# Nanobody variants against a dinitrogenase cofactor biosynthesis protein

The target is a bacterial dinitrogenase iron-molybdenum cofactor biosynthesis domain-containing protein.

Target sequence: MIIAFASKNHLGLNSDIGSDIVNSEYITVAEVEDGKLKKVKNVENIFYNDQKLNAKDFVDFISKTNAEIFVVMNISEEIKAELLKNNISVKLVTLGRIADILKSF

Starting nanobody, numbered sequentially rather than by an antibody scheme: QVQLQESGGGLVQPGGSLRLSCAASGFTFSDFIMYWVRQAPEKGLEWVSTIDGDGTYTYYKDSVKGRFTVSRDNAKNTLYLQMNSLKPEDAAQYYCATDANDMPGEGYRGQGTQVTVSS

Computed backbone of the complex, before any changes:
């Protein structure tokens, strides 16, 4: 299972979850298999501070991570729907460390 | 079991250079982000640098940009920190760290290596 997190910084699982796409400087990608952490990487979020965030462009970007789940605090219904069309579910969470959020999976 | 062993610390004069190494074992090194963190006496842990699994992206604390270079050799399971133009404020115990642990959120770091800049 590959999970993409909106992330405030580049500290992998020690990063805080991002409030929304445009306020998240990074995407932290974690691969979990059989309850074990297999891989952690960061990707720079090219939509950070992007006033013209486009749903299809974001979905194309996230799809390159092969994530099955995108995790963030807030997301527009338009982007959530476009992710879902591409078999990427959205999990909405409250403020917290990505490591702690990952324990819920 | 995850193991990280730092080496390469020592005493240098201001303006000097050191190269730190971190030998890693017990996990698939290339699959994980690696970090350098440091701790000066009576201070908390301070992030210094980050490098992604294949070494494509590197990140630095502003005060070390242009002086420090993080790199990795995935064939040797080794992380490096080249420290140039060292300043007294860089004096600290330096640790390499990773998220590679069976317990998410528990992060792992080595024992550290001491960097002392002359006084």

Nothing here is measured: every structure and every effect on binding is a model's prediction.

## 1. Positions 32 and 33

What happens when the binder's CDR1 loop takes two replacements, F to V at position 32 and I to H at position 33?

Prediction: The variant ranks far worse than the starting design, our first reference. In that design, binder F32 lies against target strand residues L37 through V40, while binder I33 contacts target V40, K41 and N42 and pairs its backbone with V40. The variant cannot be placed reliably. Valine offers less surface and histidine is more polar, so either could be responsible.

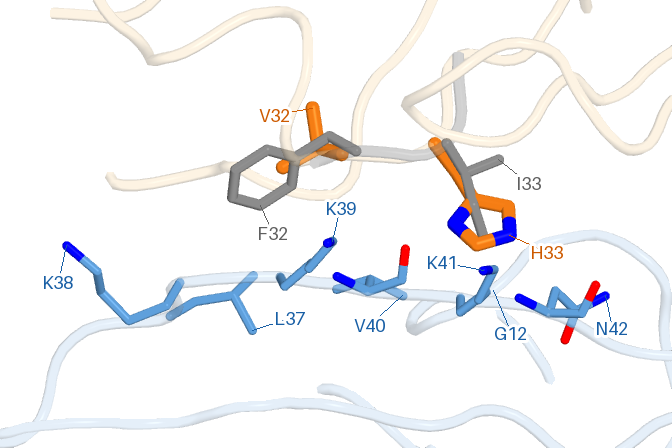
F to V at position 32 and I to H at position 33 near target L37 through N42, with old side chains gray, new ones orange and target residues blue. Only one of the repeated predictions is pictured each time, with dashes for its possible hydrogen bonds; only those that persist from model to model count as bonds in the text.

## 2. Position 99

Does CDR3 tolerate D to G at position 99?

Prediction: Computed binding goes down sharply. Binder D99 rests against target loop residue L13 and hydrogen-bonds to its backbone. Glycine has no side chain to do this, which may be why no dependable complex emerges.

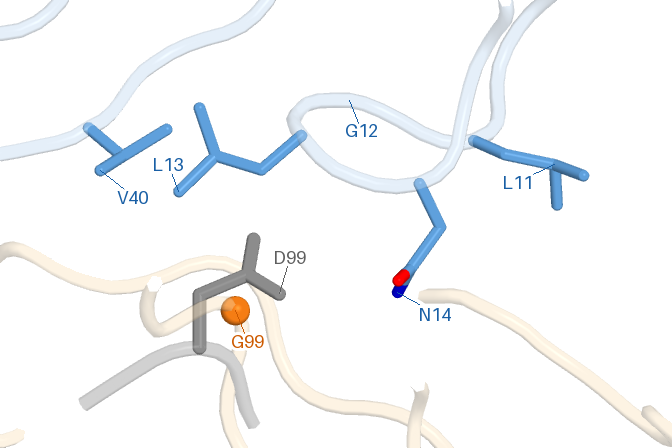
D to G at position 99, with target L11 through N14 and V40.

## 3. Position 59

In CDR2, what follows from exchanging one ring for another, Y to H at position 59?

Prediction: Predicted binding is much weaker. Binder Y59 nestles against target H10 and Y26, whereas the histidine variant has no trustworthy placement. The smaller, more polar ring probably covers these aromatic neighbors less well.

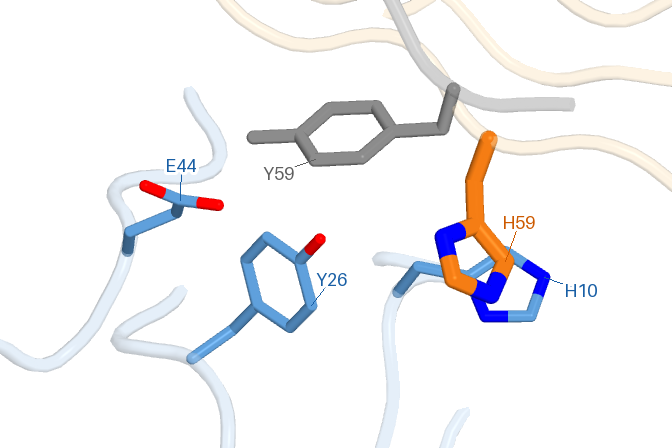
Y to H at position 59, with target H10, Y26 and E44.

## 4. Position 33

How does CDR1 respond to I to L at position 33?

Prediction: The replacement is predicted to be about neutral, so the reference stays. Binder L33 only grazes target G12, V40 and N42, lacking isoleucine's close packing and backbone bond to V40. Binder Y35 also loses its hydrogen bond to target G12. These losses do not explain the unchanged rank, though leucine does preserve size and hydrophobicity.

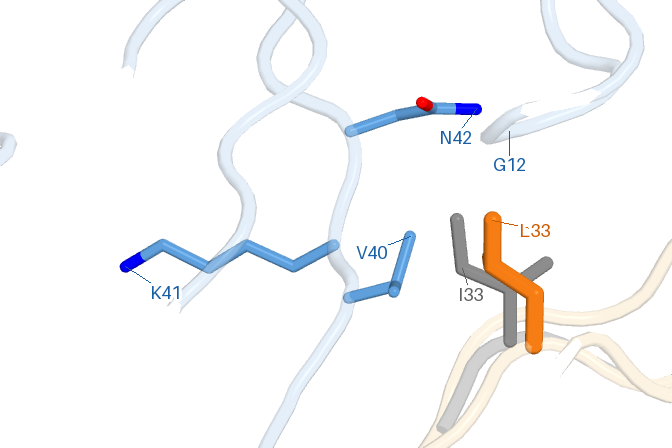
I to L at position 33, with target G12, V40, K41 and N42.

## 5. Position 57

What does Y to Q at position 57, trading a CDR2 ring for a flexible amide, do?

Prediction: The variant ranks better and becomes the reference. Both tyrosine and glutamine merely brush target E44, so the direct contacts leave the gain unexplained.

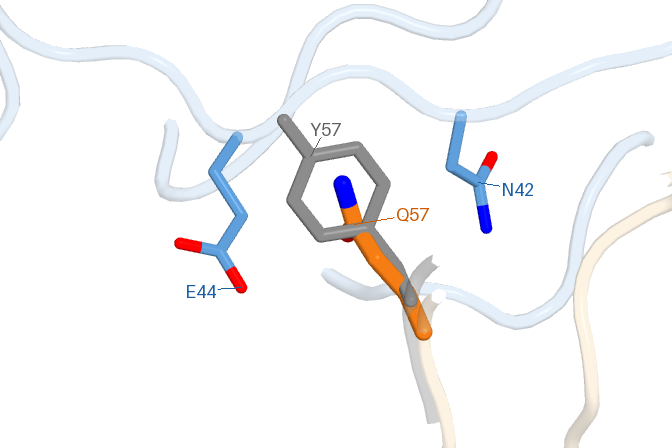
Y to Q at position 57, with target N42 and E44.

## 6. Position 59

With Q57 in place, how does the binder fare with Y to E at position 59?

Prediction: It underperforms badly in silico. In this reference, binder Y59 hydrogen-bonds to target E44 as well as contacting H10 and Y26. Glutamate removes the ring and would bring negative charge toward E44, both plausible reasons why the model finds no convincing fit.

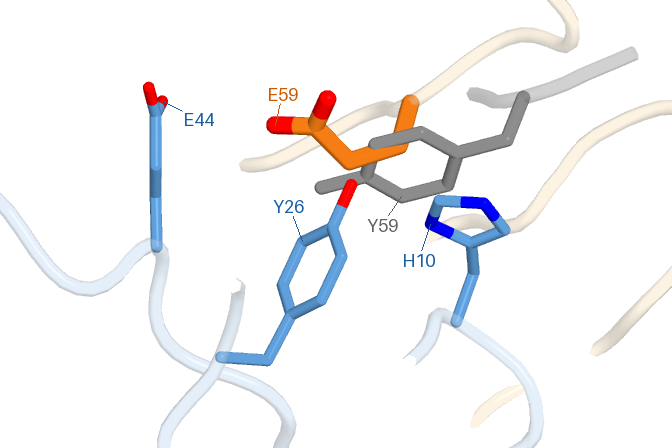
Y to E at position 59, with target H10, Y26 and E44.

## 7. Positions 32 and 102

What if F to G at position 32 in CDR1 accompanies D to W at position 102 in CDR3?

Prediction: The pair is predicted to be strongly deleterious, and its placement is uncertain. Binder F32 covers target L37 through V40, while binder D102 only skims target G35 and K36. Losing the phenyl ring seems the likelier cause, but the bulky tryptophan may contribute.

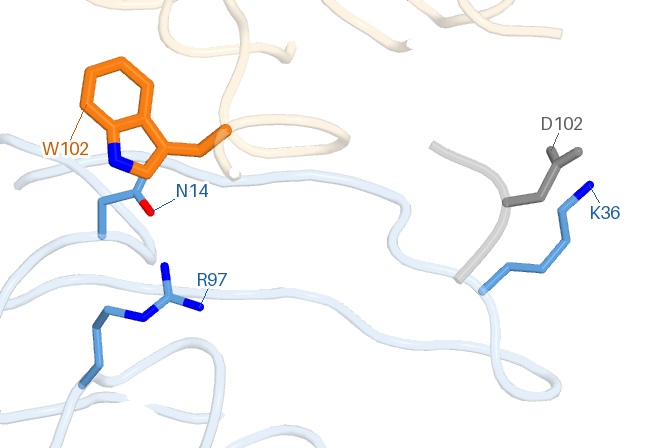
D to W at position 102 near target N14, K36 and R97, with the variant laid onto the earlier design's pose.

## 8. Positions 32 and 102

How do the chemically closer replacements F to Y at position 32 and D to E at position 102 compare with the reference?

Prediction: They rank far worse. No reliable complex remains to show whether binder Y32 could cover target L37 through V40, or binder E102 reach target G35 and K36. Keeping a ring and a negative charge is not enough here; the added hydroxyl, the longer acid or both may fit poorly.

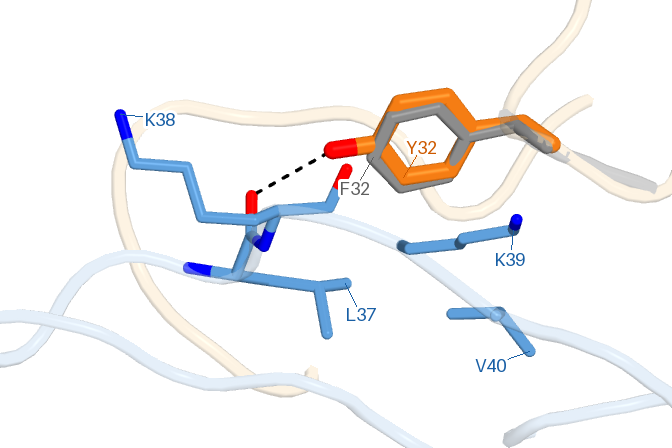
F to Y at position 32, with target L37 through V40.

## 9. Position 33

What does I to L at position 33 do now that the binder carries Q57?

Prediction: Computed binding goes up, and L33 joins the reference. Where isoleucine contacts target V40, K41 and N42, leucine leans on K41 alone, which does not account for the gain. The same replacement is neutral in variant 4, so its effect appears to depend on the surrounding sequence.

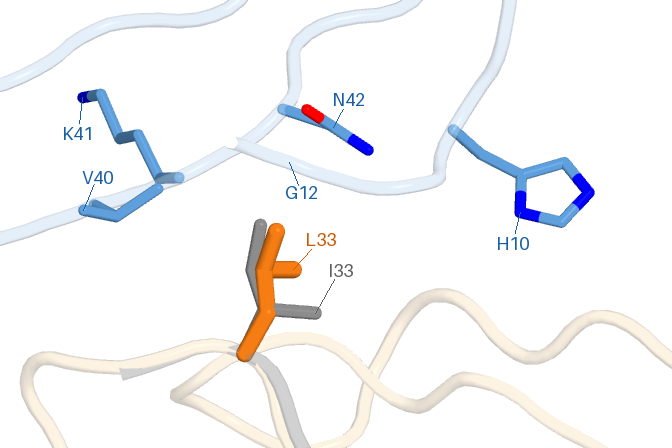
I to L at position 33, with target H10, G12 and V40 through N42.

## 10. Position 100

Does removing a methyl group from CDR3, A to G at position 100, matter?

Prediction: The rank is essentially unchanged, and the reference keeps alanine. Binder A100 has no lasting target contact, while glycine lightly touches target L37. Nearby, binder N101 gains a backbone hydrogen bond with L37, and binder M103 settles against target V32 and G35. Binder P104, however, leaves target G35, K36 and L102, so gains and losses may cancel.

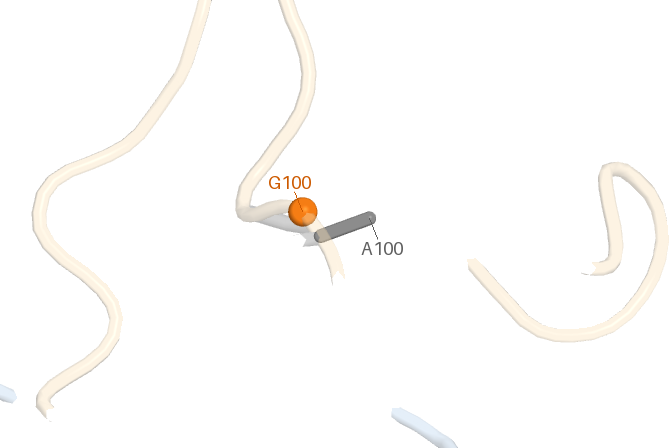
A to G at position 100, with no target residue close enough to draw.

## 11. Positions 100 and 101

Suppose A to G at position 100 comes with N to D at position 101: what then?

Prediction: Predicted binding is weaker. Neither original residue holds a steady contact. In the variant, binder G100 grazes target L37, binder D101 pairs with its backbone, and binder M103 meets target V32 and G35. Binder T50 gains a bond to the backbone of target H10, while binder P104 leaves target G35 and K36. Since glycine alone is neutral, aspartate looks responsible, perhaps through its charge.

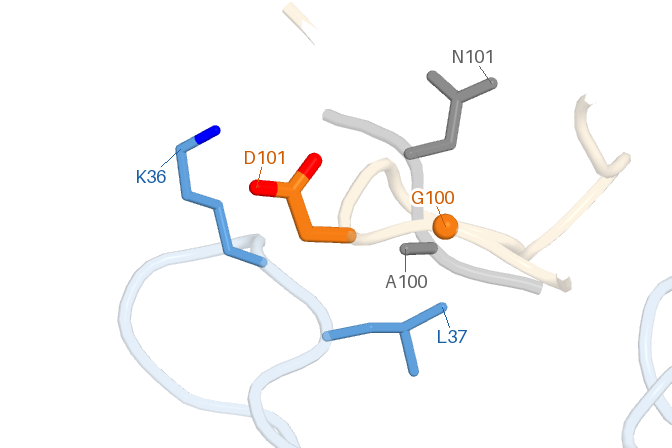
A to G at position 100 and N to D at position 101, with target K36 and L37.

## 12. Position 101

What about N to D at position 101 by itself?

Prediction: The variant ranks far worse. Neither residue engages the target steadily, yet binder Y35 loses its bond to the backbone of target G12, and binder P104 comes away from target G35 and K36. The new charge may act indirectly, by shifting CDR3.

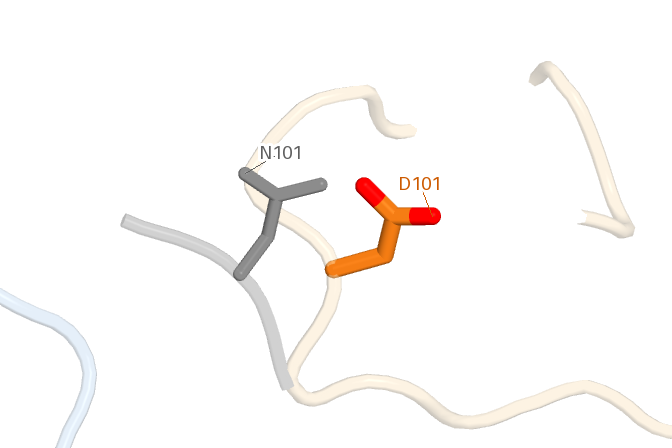
N to D at position 101, with no target residue close enough to draw.

## 13. Position 32

Binder F32 sits beside target K38 and K39, so how does F to E at position 32 fare?

Prediction: Computed binding goes down steeply. The ring's contact with target L37 through V40 gives way to an unresolved fit. Lysines have long hydrocarbon stems, and this stretch probably rewards nonpolar coverage more than an opposite charge.

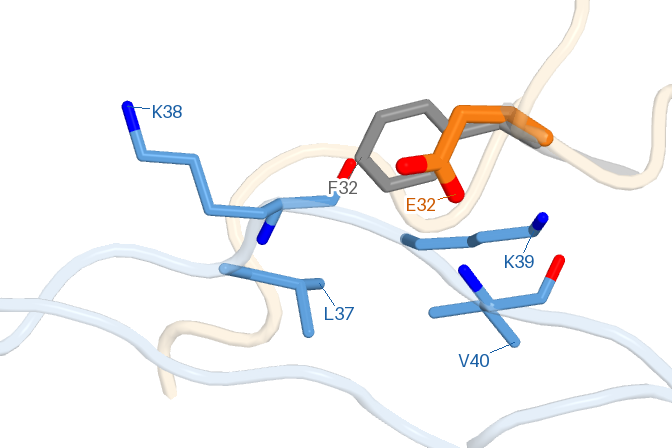
F to E at position 32 near target L37 through V40, with the variant laid onto the earlier design's pose.

## 14. Position 32

And the shorter acid, F to D at position 32?

Prediction: This too is predicted to be strongly deleterious, with no credible placement. Aspartate is small and costly to remove from water, likely making it a poor substitute for a ring spread along target L37 through V40.

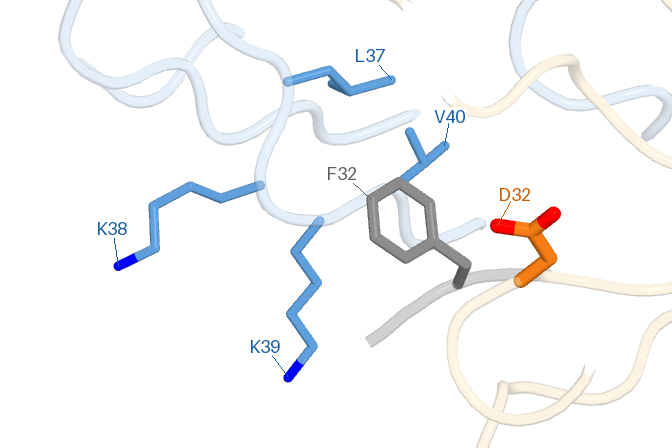
F to D at position 32, with target L37 through V40.

## 15. Positions 101 and 104

What comes of pairing N to D at position 101 with P to T at position 104 in CDR3?

Prediction: The pair underperforms in silico. Binder position 101 still lacks a stable contact. Binder P104 sits against target G35, K36, L37 and L102, whereas threonine only brushes target K103, and the salt bridge from binder E106 to K103 disappears. These losses may contribute, although the drop is milder than with D101 alone.

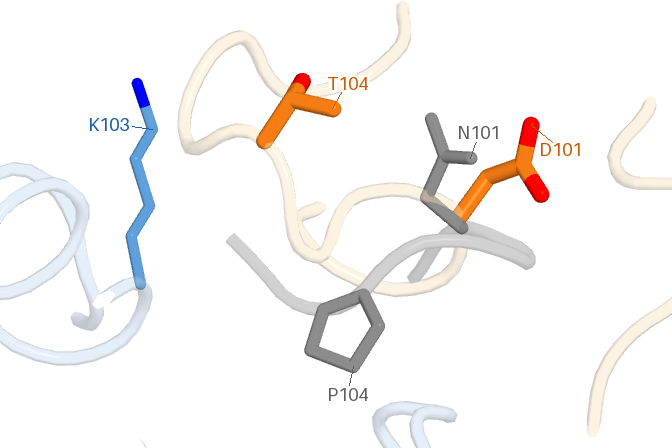
N to D at position 101 and P to T at position 104 near target K103, with the old binder laid onto the new pose.

## 16. Positions 100 and 104

What comes of pairing A to G at position 100 with P to T at position 104?

Prediction: Predicted binding is much stronger, and both replacements enter the reference. Binder G100 now grazes target L37. Binder T104 gives up proline's contacts, just reaching target A99, and binder E106 loses its salt bridge to target K103. In return, binder N101 pairs backbones with target L37, and binder Q57 and Y59 gain hydrogen bonds to target N42.

Glycine and the removal of proline both free the backbone, which may let CDR3 settle more favorably. Neither earns the credit separately: G100 alone is neutral, and T104 is never tried alone.

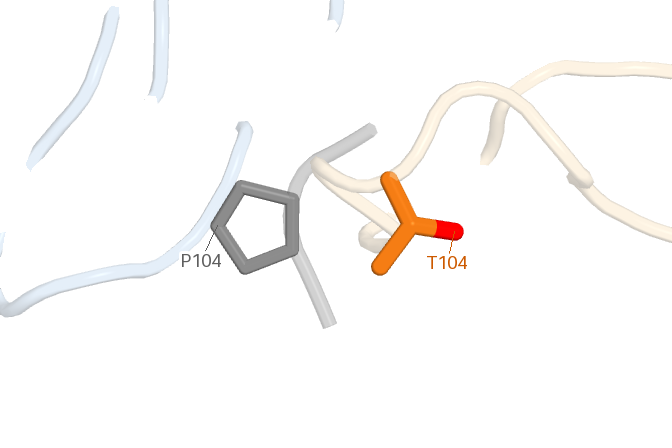
P to T at position 104, with the old binder laid onto the new pose and no target residue close enough to draw.

## 17. Position 31

Back in CDR1, what is the effect of D to I at position 31?

Prediction: The variant ranks far worse and cannot be positioned with confidence. Binder D31 lies against target K39 and shares a backbone hydrogen bond with target V40. Isoleucine removes a negative charge beside that lysine, and its branched bulk may disturb the backbone pairing.

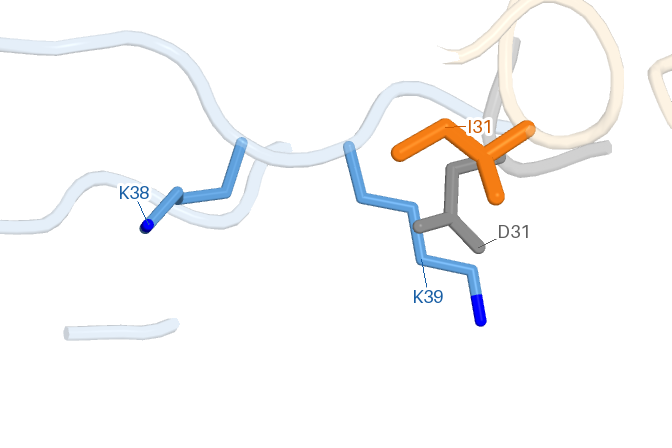
D to I at position 31, with target K38 and K39.

## 18. Positions 32 and 59

How does the binder take F to W at position 32 together with Y to R at position 59?

Prediction: Computed binding goes down by a wide margin, leaving no reliable complex. In the reference, binder F32 covers target L37 through V40, and binder Y59 contacts target H10, Y26 and E44 while hydrogen-bonding to N42 and E44. Tryptophan may be too large, and arginine may not reproduce the phenol's fit, but their effects cannot be separated.

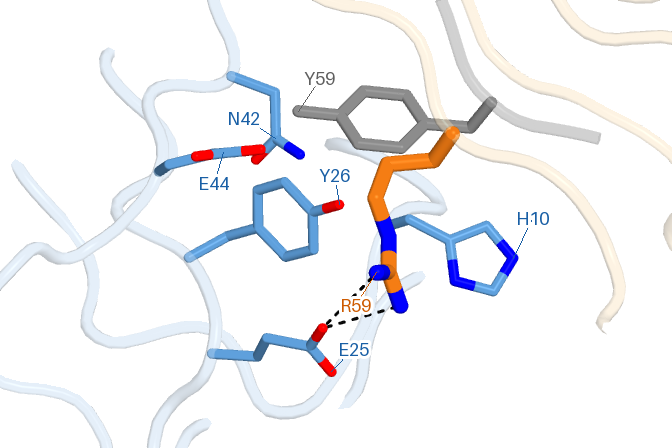
Y to R at position 59, with target H10, E25, Y26, N42 and E44.

## 19. Positions 101 and 103

What happens when CDR3 receives N to D at position 101 and M to D at position 103?

Prediction: The variant greatly underperforms in silico. Binder M103 spreads over target V32, G35, K36, L37 and L102, whereas aspartate there makes only a backbone hydrogen bond to target K103. Binder D101 still bonds to the backbone of target L37 and also rests against it.

Elsewhere, binder L33 gains contact with target V40 and K41, and binder D99 with V40. However, binder Q57 and Y59 lose their bonds to target N42, as does binder G105 to target N14. Uncovering methionine's largely nonpolar patch is a plausible cause, though D101 may share the blame.

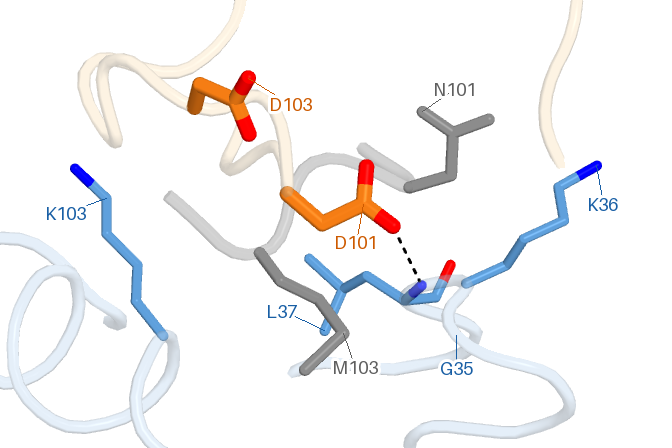
N to D at position 101 and M to D at position 103 near target G35, K36, L37 and K103, with the old binder laid onto the new pose.

## The best design and what the target favors

Variant 16 is the best overall and ranks far better than the start. It carries I to L at position 33, Y to Q at position 57, A to G at position 100 and P to T at position 104.

Final sequence: QVQLQESGGGLVQPGGSLRLSCAASGFTFSDFLMYWVRQAPEKGLEWVSTIDGDGTQTYYKDSVKGRFTVSRDNAKNTLYLQMNSLKPEDAAQYYCATDGNDMTGEGYRGQGTQVTVSS

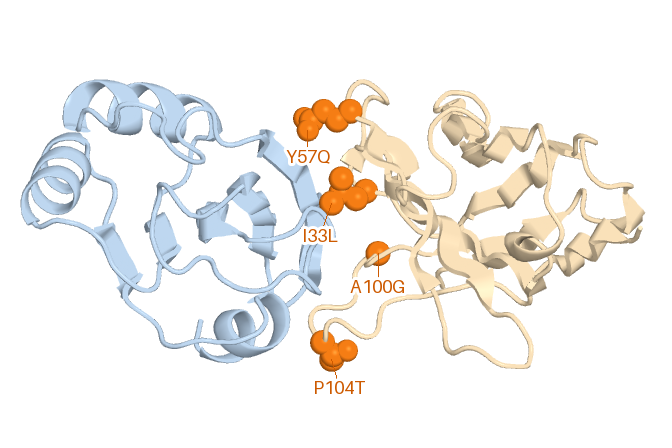
The whole final complex, with the target pale blue, the binder pale orange and side chains that differ from the start as orange spheres.

Along the target strand from L37 to N42, the predictions favor a binder with aspartate at 31, beside target K39, and phenylalanine at 32. Leucine is preferred at 33 once glutamine occupies 57, and in the confidently modelled final complex both meet target N42.

Around the target loop from H10 to N14, they favor keeping binder D99, whose acid can accept a hydrogen bond from the backbone of target L13. They also favor binder Y59, which offers a ring to target H10 and Y26 and hydrogen bonds to target N42 and E44. Binder Y35, W47 and T50 engage this loop too, though no variant tests them.

In CDR3, the predictions favor G100 and T104 together, with an uncharged N101 pairing backbones with target L37 and a hydrophobic M103 covering target V32, L37 and L102.

They disfavor acids at binder positions 32, 59 and 101, as well as isoleucine at 31, histidine at 59 and glycine at 99. Aspartate at 103 and the other substitutes for F32 also look risky, although each appears only alongside a second replacement.